# Minibinder mutations against Fusobacterium 5-formyltetrahydrofolate cyclo-ligase

Target sequence: MEKRIIRNQIREKRELLSSFEVKETSEKIMKNLLESRYFQEAQIIMSYMSFKNEIDTHKINEAILKAGKKLLLPRTIGKNEMEAVEYGKGFQKGAMGIEEPIGDRYNGRIDLIVVPGIVFDEAGNRIGFGRGYYDRFLENYLDSVKVSIAYDFQLVEKIEAEKHDKKVDIIFLKNNMIEVKKY

Starting binder: MDFSEAAEKIREKYPDVDIVRVQPSIDEDGKAVYYVRAYFKNDNEAYYKYFYVDAETGEITEIK

Predicted structure:
């Protein structure tokens, strides 16, 4: 109940953004991420394909490729499960009409994972789209650096985390960064 | 220096810090710094400390 309500409130705020606000914020967040040692030290990076008024990942994905790094993207498999696929062979329509990468499943290490979410707190908790895809995926990547990118209004004071929920390590905002100690 | 380097300077000096929030700022003398809010938590207590990290030198100054 509470998670659904806050998710909807955040979506409504995001829908009200102008294209200029989306572009300006996305460019600043991309700069902050690309300049960080987390990005610079990573060679194998999983990202995602943003849509609508999400912070724009497409330029980040282009920068990963331009830097000579390996770009992985998510593909759904079965119920509530996803896999990483190396970018390079185009896209196909997947579940619910969303495009997914064509290619073989990637099974190696991942250095950096850009994790989507709708709501975040300063402890690295997040509220996603309600299917648990990333929580299950991240179970196999505990050593990977997990980074999220967010508008300021997506940051809330506290999220009630469940035991199986996976945190992120870093959150980049327009003009600041939050880093959580990794145990 | 970038955000991640400023966070690293704080963690090097205070290895027990839990959460670091870093933003660019200017100190009272007009010098470029990072303003850092650091959250410390153990079994007995939780508290914040605040710092400037000099953007050029990495020198840490606690804000009282």
């Amino acid at each position: 109940m509470e998670k659904r309500i806050i998710r909807n409130q955040i979506r409504e705020k995001r829908e009200l953004l102008s294209s200029f606000e989306v572009k300006e914020t996305s460019e600043k967040i991309m700069k902050n991420l690309l300049e960080s040692r987390y990005f610079q030290e990573a060679q194998i990076i999983m990202s995602y394909m943003s849509f609508k008024n999400e912070i724009d990942t497409h330029k980040i994905n282009e920068a990963i490729l331009k830097a000579g790094k390996k770009l992985l993207l998510p593909r759904t498999i079965g119920k509530n499960e996803m896999e990483a696929v190396e970018y390079g062979k185009g896209f196909q329509k997947g579940a619910m009409g969303i495009e997914e990468p064509i290619g073989d499943r990637y099974n190696g290490r991942i250095d950096l994972i850009v994790v989507p979410g709708i709501v975040f707190d300063e402890a690295g908790n997040r509220i996603g789209f309600g299917r648990g895809y990333y929580d299950r995926f991240l179970e196999n990547y505990l050593d990977s650096v997990k980074v999220s990118i967010a508008y300021d209004f997506q940051l809330v004071e506290k999220i009630e985390a469940e035991k199986h929920d996976k945190k992120v390590d870093i959150i980049f905002l327009k003009n600041n960064m939050i880093e959580v100690k990794k145990y | 220096m970038d955000f991640s380097e400023a966070a690293e300077k704080i963690r090097e000096k205070y290895p027990d810090v839990d959460i670091v929030r870093v933003q660019p700022s200017i100190d009272e003398d007009g010098k470029a710094v990072y303003y850092v809010r650091a959250y410390f938590k153990n079994d007995n207590e939780a508290y914040y400390k605040y710092f400037y990290v000099d953007a050029e030198t990495g020198e840490i100054t606690e804000i009282k």

All structures and binding outcomes here were predicted by computation, and none was measured.

## The binder's first helix

Judged against the starting design, the Ser4Phe mutant had a looser predicted hold on the target. In the binder's first helix, Ser4 had rested against target Ser36 and Tyr38 and hydrogen-bonded to the backbone of target Arg37. Phenylalanine kept only the Tyr38 contact, suggesting that a bulky ring suited this spot less well than a small hydroxyl. Binder Val22 gained packing against target Met177, but the mutation was dropped.

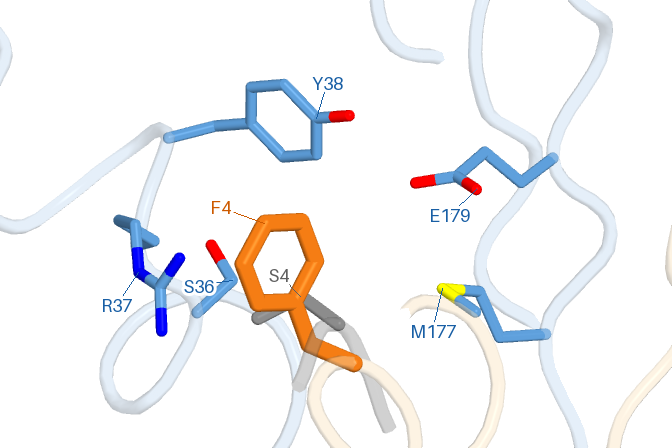
Ser4Phe near target Ser36, Arg37 and Tyr38, with the old side chain in gray, the new one in orange and target residues in blue. In every panel, a dashed line is a polar contact in that particular model; a bond that most other predictions lack is treated as absent in the text.

Introduced into the starting design, Arg11Leu produced a large loss in predicted binding. Binder Arg11 had lain against target Glu179, forming a salt bridge with it and a hydrogen bond to its backbone. Leucine's side chain can make neither bond, which may explain why the mutant could not be placed reliably on the target.

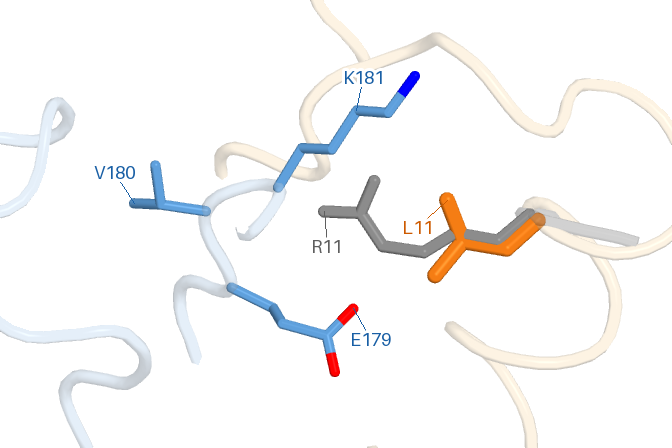
Arg11Leu laid onto the earlier design's pose, with target Glu179, Val180 and Lys181.

The modelled complex bearing Asp2Asn and Glu8Asp was likely tighter than the starting one. In the loop before the helix, binder Asp2 had only grazed target Glu35, Ser36 and Arg37, whereas asparagine, whose amide can donate a hydrogen bond, bonded to the Glu35 backbone. The shorter Asp8 preserved the salt bridge to target Arg37, though it sat near the like charge of target Glu179. Neither mutation was tested alone, so the gain belonged to the pair, and both were carried forward.

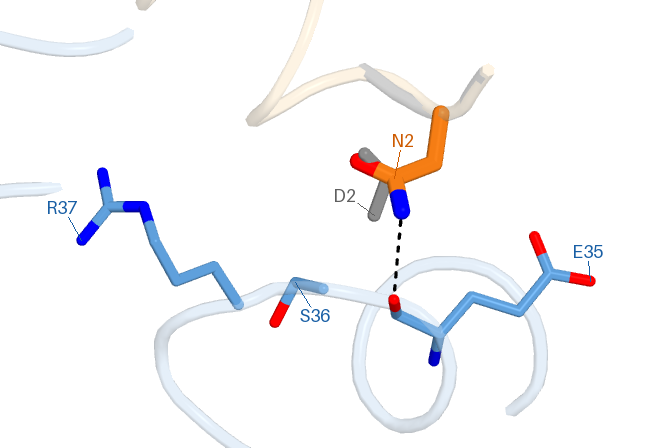
Asp2Asn beside target Glu35, Ser36 and Arg37.

## The first strand and the loop leading into it

Gln23Glu seemed to diminish predicted affinity relative to the best design so far. Both side chains at this binder strand position lay against target Asn176. Farther away, binder Asp18 lost its backbone hydrogen bond with target Lys181 and binder Val20 its packing against target Glu179, while binder Arg11 picked up target Lys182. The local contacts offered no clear explanation.

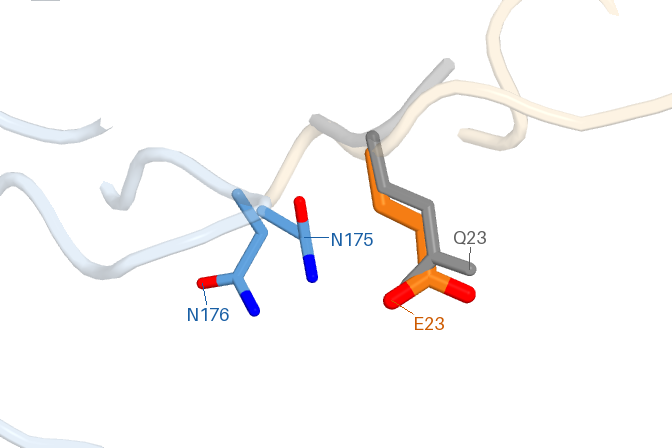
Gln23Glu beside target Asn175 and Asn176.

Under Arg21Asn and Val22Ala together, computed affinity went down sharply. Asn21 retained the arginine's hydrogen bond to target Asn176 and its packing against target Ile178, but lost the salt bridge to target Glu122. Ala22 still paired with the backbone of target Met177. The binder shifted, and its Val20 came away from target Glu179. The missing charge was a plausible cause, but its effect could not be separated from that of the smaller side chain at 22.

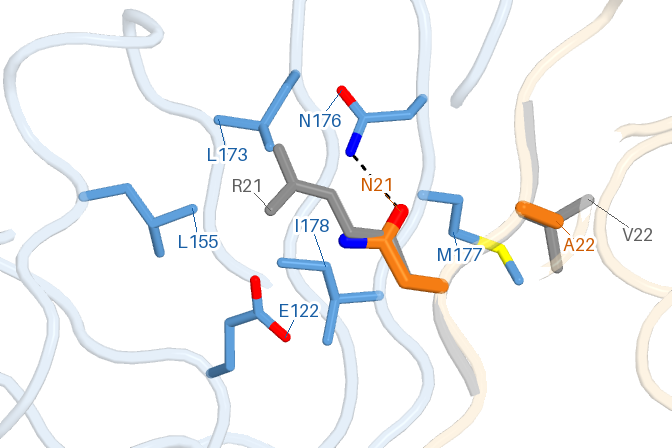
Arg21Asn and Val22Ala with target Glu122, Asn176, Met177 and Ile178.

Compared with the best design so far, the Arg21Lys mutant had a predicted grip that was neither firmer nor looser. Lysine maintained the salt bridge to target Glu122 and the contact with Ile178, but gave up the hydrogen bond to Asn176. A long, positively charged side chain therefore appeared to matter more than that bond. Arg21 stayed.

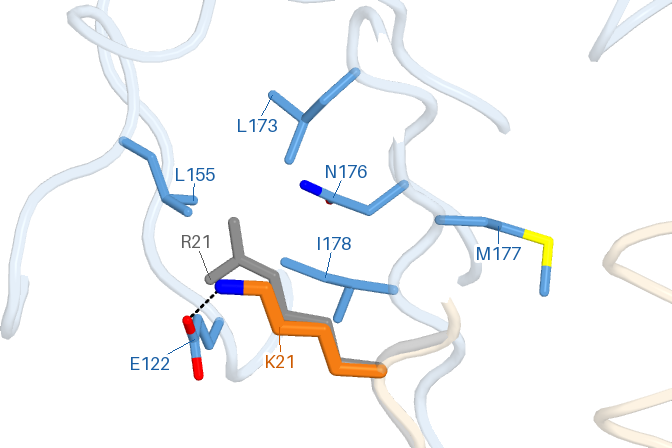
Arg21Lys with target Glu122, Asn176 and Ile178.

Placed in the best design so far, Val17Ile caused a steep fall in modelled binding. Val17, in the binder loop before the strand, had only brushed target Lys181, and isoleucine made no lasting contact. The backbone bond between binder Asp18 and target Lys181 disappeared, as did the packing of binder Val20 against target Glu179. The extra carbon may have unsettled the loop and thereby its neighbours.

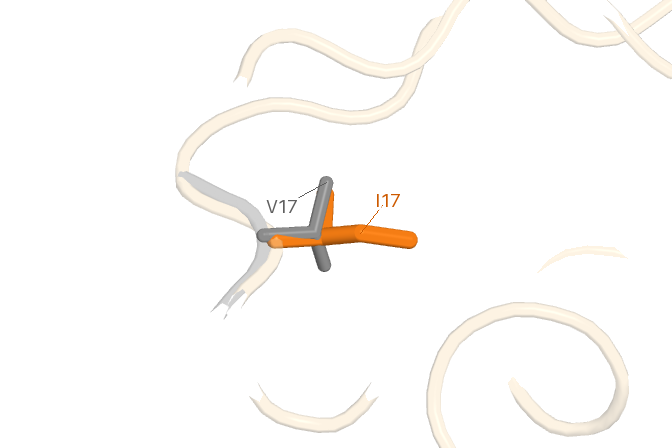
Val17Ile, with no target residue close enough to be drawn.

With Val22Gln, the predicted complex was likely much looser than with the best design so far. Binder Val22 had made a backbone hydrogen bond with target Met177, and the mutant had no dependable pose. Glutamine has the same backbone atoms, so the cause was probably indirect: valine is hydrophobic and favors strand geometry, and may have held this segment in position.

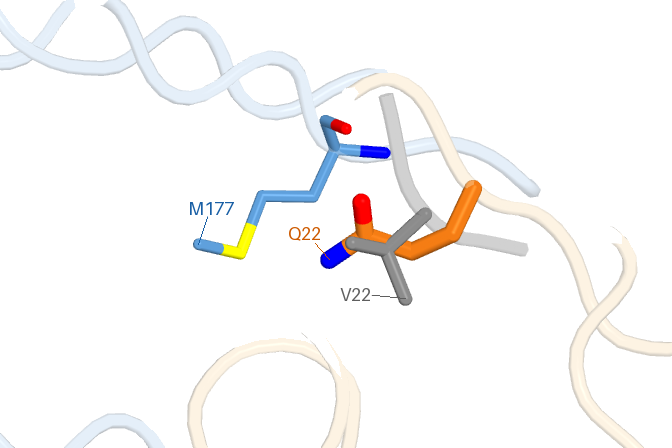
Val22Gln beside target Met177.

Gln23Met appeared to weaken computed affinity. Methionine lay against target Asn176 just as the binder's glutamine had, so the contacts did not explain the loss. With both an acidic and a hydrophobic replacement faring worse, the site seemed to prefer the neutral amide.

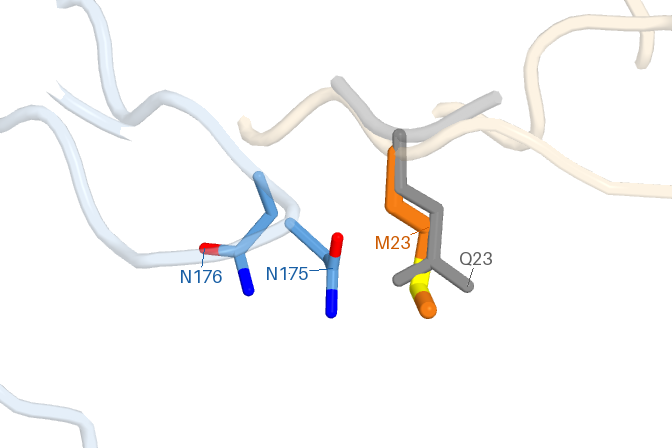
Gln23Met beside target Asn175 and Asn176.

Under the combination of Val17Trp and Arg21Leu, predicted affinity dropped steeply. No trustworthy pose emerged. The pair put a large ring in the binder loop near target Lys181 and removed the charge facing target Glu122. Either might have been damaging, and this mutant could not distinguish them.

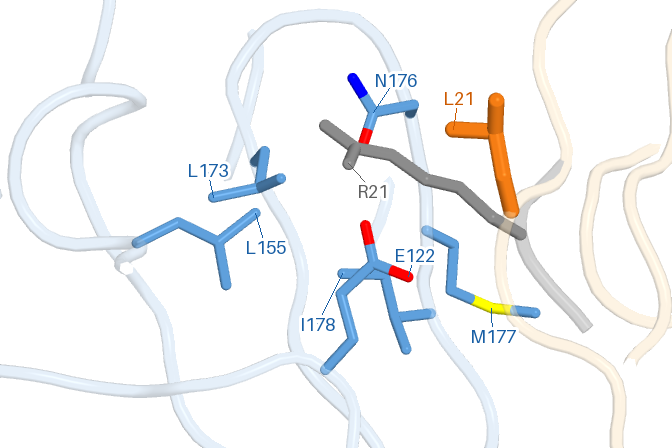
Arg21Leu laid onto the earlier design's pose, with target Glu122, Asn176 and Ile178.

Set against the best design so far, the mutant with Arg21Leu alone had a far looser predicted hold. It too lacked a reliable pose, so this mutation was sufficient without Val17Trp. Leucine could offer a hydrophobic surface to target Ile178, but neither a salt bridge to Glu122 nor a hydrogen bond to Asn176. Given that lysine was tolerated, the lost charge was the likelier cause.

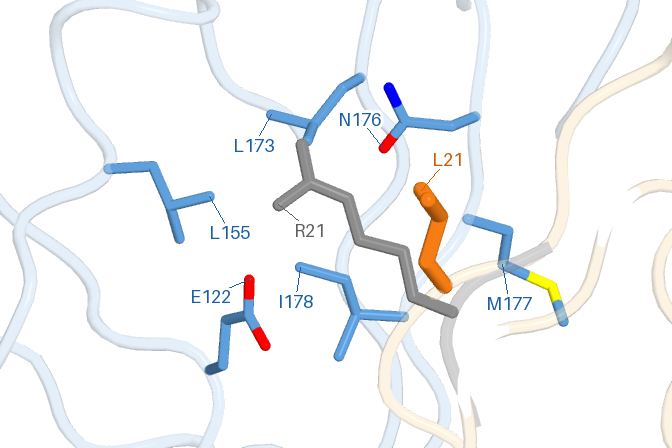
The single Arg21Leu mutant laid onto the earlier design's pose, near target Glu122, Asn176 and Ile178.

## Helix, loop and strand around target residues 175 to 182

Added to the best design so far, Ser4Thr produced a gain in predicted binding. Threonine preserved the binder serine's hydrogen bond to the backbone of target Arg37 and its contacts with Ser36 and Tyr38, and also reached target Met177. Its extra methyl group probably filled a little space without sacrificing the hydroxyl. The backbone of binder Pro15 also gained a hydrogen bond to target Lys181. Thr4 was carried forward.

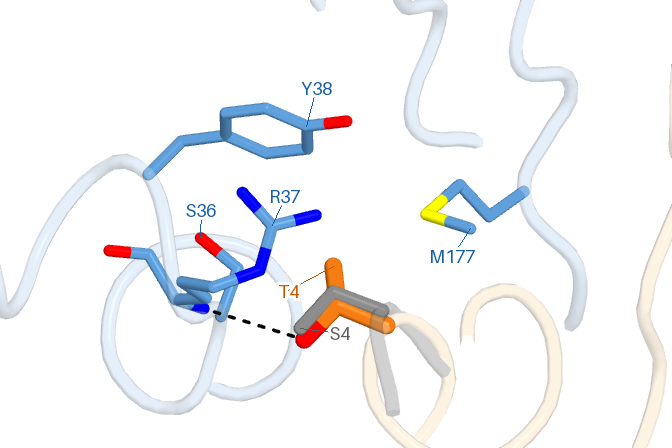
Ser4Thr among target Ser36, Arg37, Tyr38 and Met177.

The computed complex bearing Val17Glu was likely far looser than that of the best design so far. Although target Lys181 and Lys182 were nearby, the glutamate formed no persistent contact, and binder Arg11 and Pro15 both lost touch with Lys181. As with isoleucine, the damage showed at other residues, suggesting that Val17 served mainly to shape the binder.

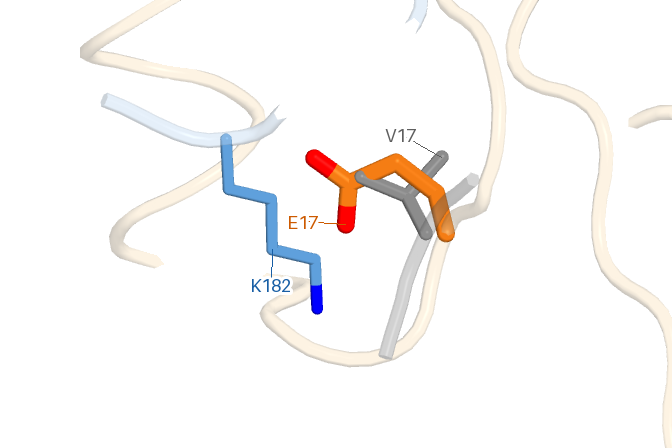
Val17Glu with target Lys182.

Pro24Lys seemed to enhance predicted affinity. Binder Pro24 had scarcely reached target Asn175, whereas lysine formed a backbone hydrogen bond with it. Proline lacks a backbone NH and fits poorly in strands, so its removal plausibly let the pairing extend. The gain came despite the like charge of nearby target Lys31. Binder Arg11, Pro15 and Asp18 also lost their contacts with target Lys181, while Arg11 met Lys182 instead. Lys24 was kept.

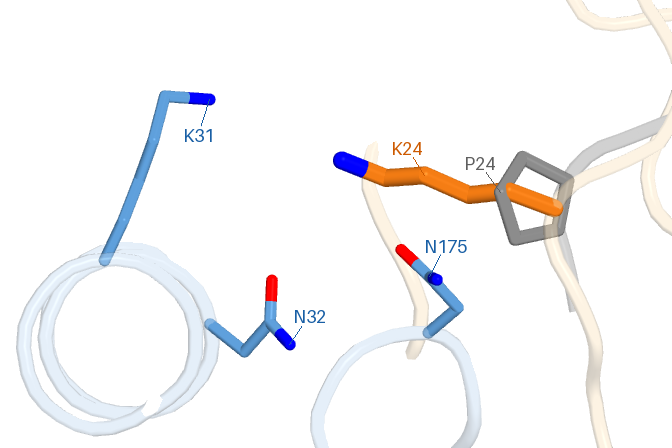
Pro24Lys near target Lys31, Asn32 and Asn175.

## Where the helix meets target Met177

Under Phe3Gln, modelled affinity fell heavily. The ring of binder Phe3 had nestled against target Asn32, Asn175, Asn176 and Met177, and with glutamine no convincing pose was found. Although this patch was rich in amides, it apparently needed a broad hydrophobic surface that a flexible polar side chain could not supply.

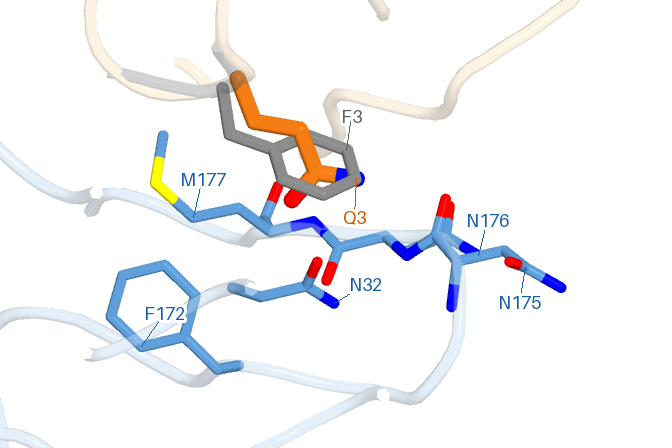
Phe3Gln laid onto the earlier design's pose, with target Asn32, Phe172, Asn175, Asn176 and Met177.

Relative to the best design so far, the Thr4Gln mutant was predicted to hold the target more loosely. Glutamine still hydrogen-bonded to the backbone of target Arg37 and touched Tyr38 and Met177, but traded packing against Ser36 for packing against Arg37. The hydrogen bond alone was thus not enough, and the results at binder position 4 pointed to a preference for a compact hydroxyl-bearing residue.

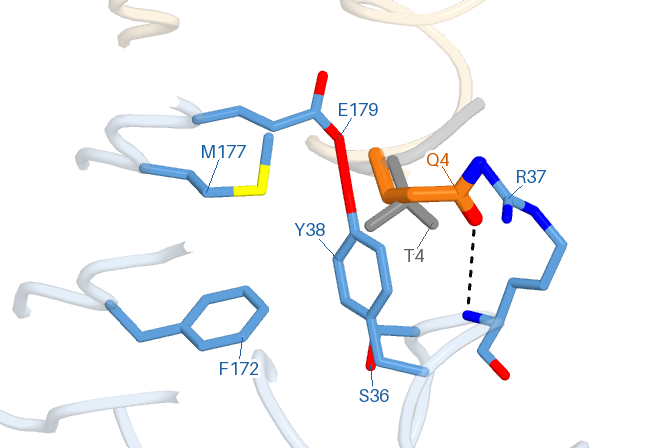
Thr4Gln among target Ser36, Arg37, Tyr38 and Met177.

## The strand pairing

Introduced into the best design so far, Val22Thr brought a loss in computed binding. The backbone bond with target Met177 survived, but binder Val20 no longer lay against target Glu179. Threonine has nearly valine's shape with a hydroxyl in place of one methyl, so hydrophobic character seemed to matter here, consistent with the glutamine result.

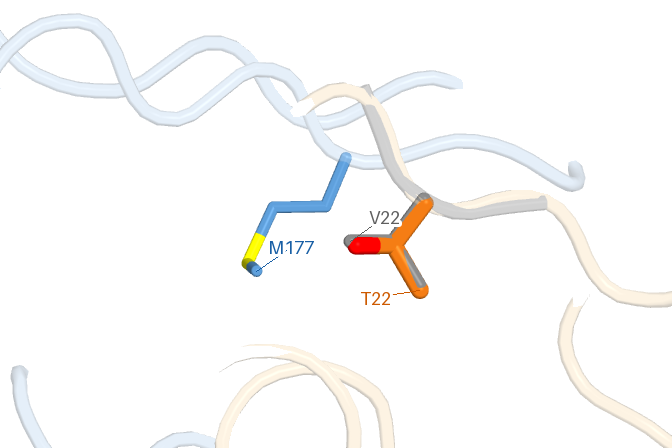
Val22Thr beside target Met177.

The predicted complex with Val20Ile was likely no different in strength from that of the best design so far. Isoleucine, also branched and hydrophobic, kept both the backbone bond and the packing with target Glu179. Binder Asp18 regained its backbone bond with target Lys181, while binder Arg11 lost contact with target Lys182. Val20 stayed.

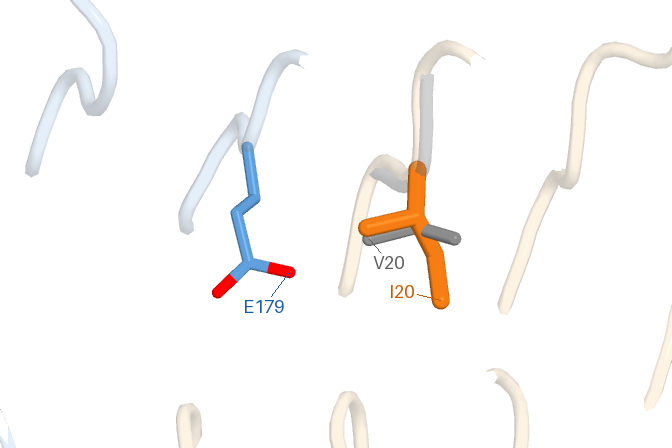
Val20Ile beside target Glu179.

## What the target wants from a binder

The best design overall carried Asp2Asn, Ser4Thr, Glu8Asp and Pro24Lys. Its interface was modelled with confidence, and its predicted binding was far better than at the start.

Final binder: MNFTEAADKIREKYPDVDIVRVQKSIDEDGKAVYYVRAYFKNDNEAYYKYFYVDAETGEITEIK

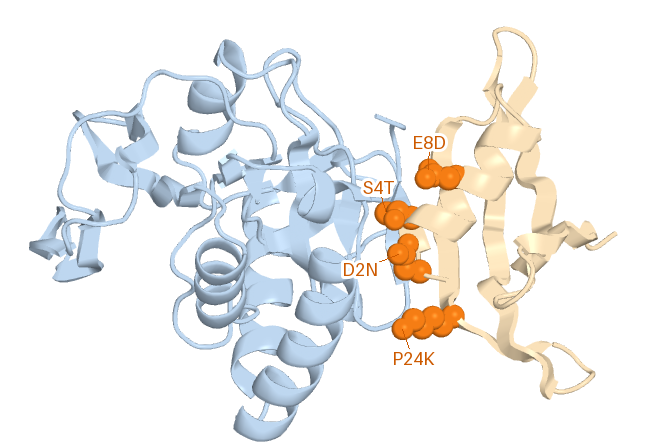
The whole final complex, with the target in pale blue, the binder in pale orange and side chains that differ from the start as orange spheres.

The predictions favored a binder strand whose positions 20, 22 and 24 paired with the backbones of target Glu179, Met177 and Asn175. Valine or isoleucine suited position 20, valine 22, glutamine 23, and lysine rather than proline 24. Position 21 called for arginine or lysine facing target Glu122. Binder Ile19, against target Ala123 and Val180, and binder Arg37, also bridging to Glu122, contributed contacts but were never varied.

Along the helix, the predictions favored phenylalanine at 3, threonine at 4 and arginine at 11 opposite target Glu179. Asn2 and Asp8 were favored as a pair, engaging target Glu35 and Arg37. The changes to avoid were removing the positive charge at binder position 11 or 21, putting a polar residue at 3 or 22, enlarging 4 beyond threonine, and replacing Val17, which mattered despite hardly meeting the target.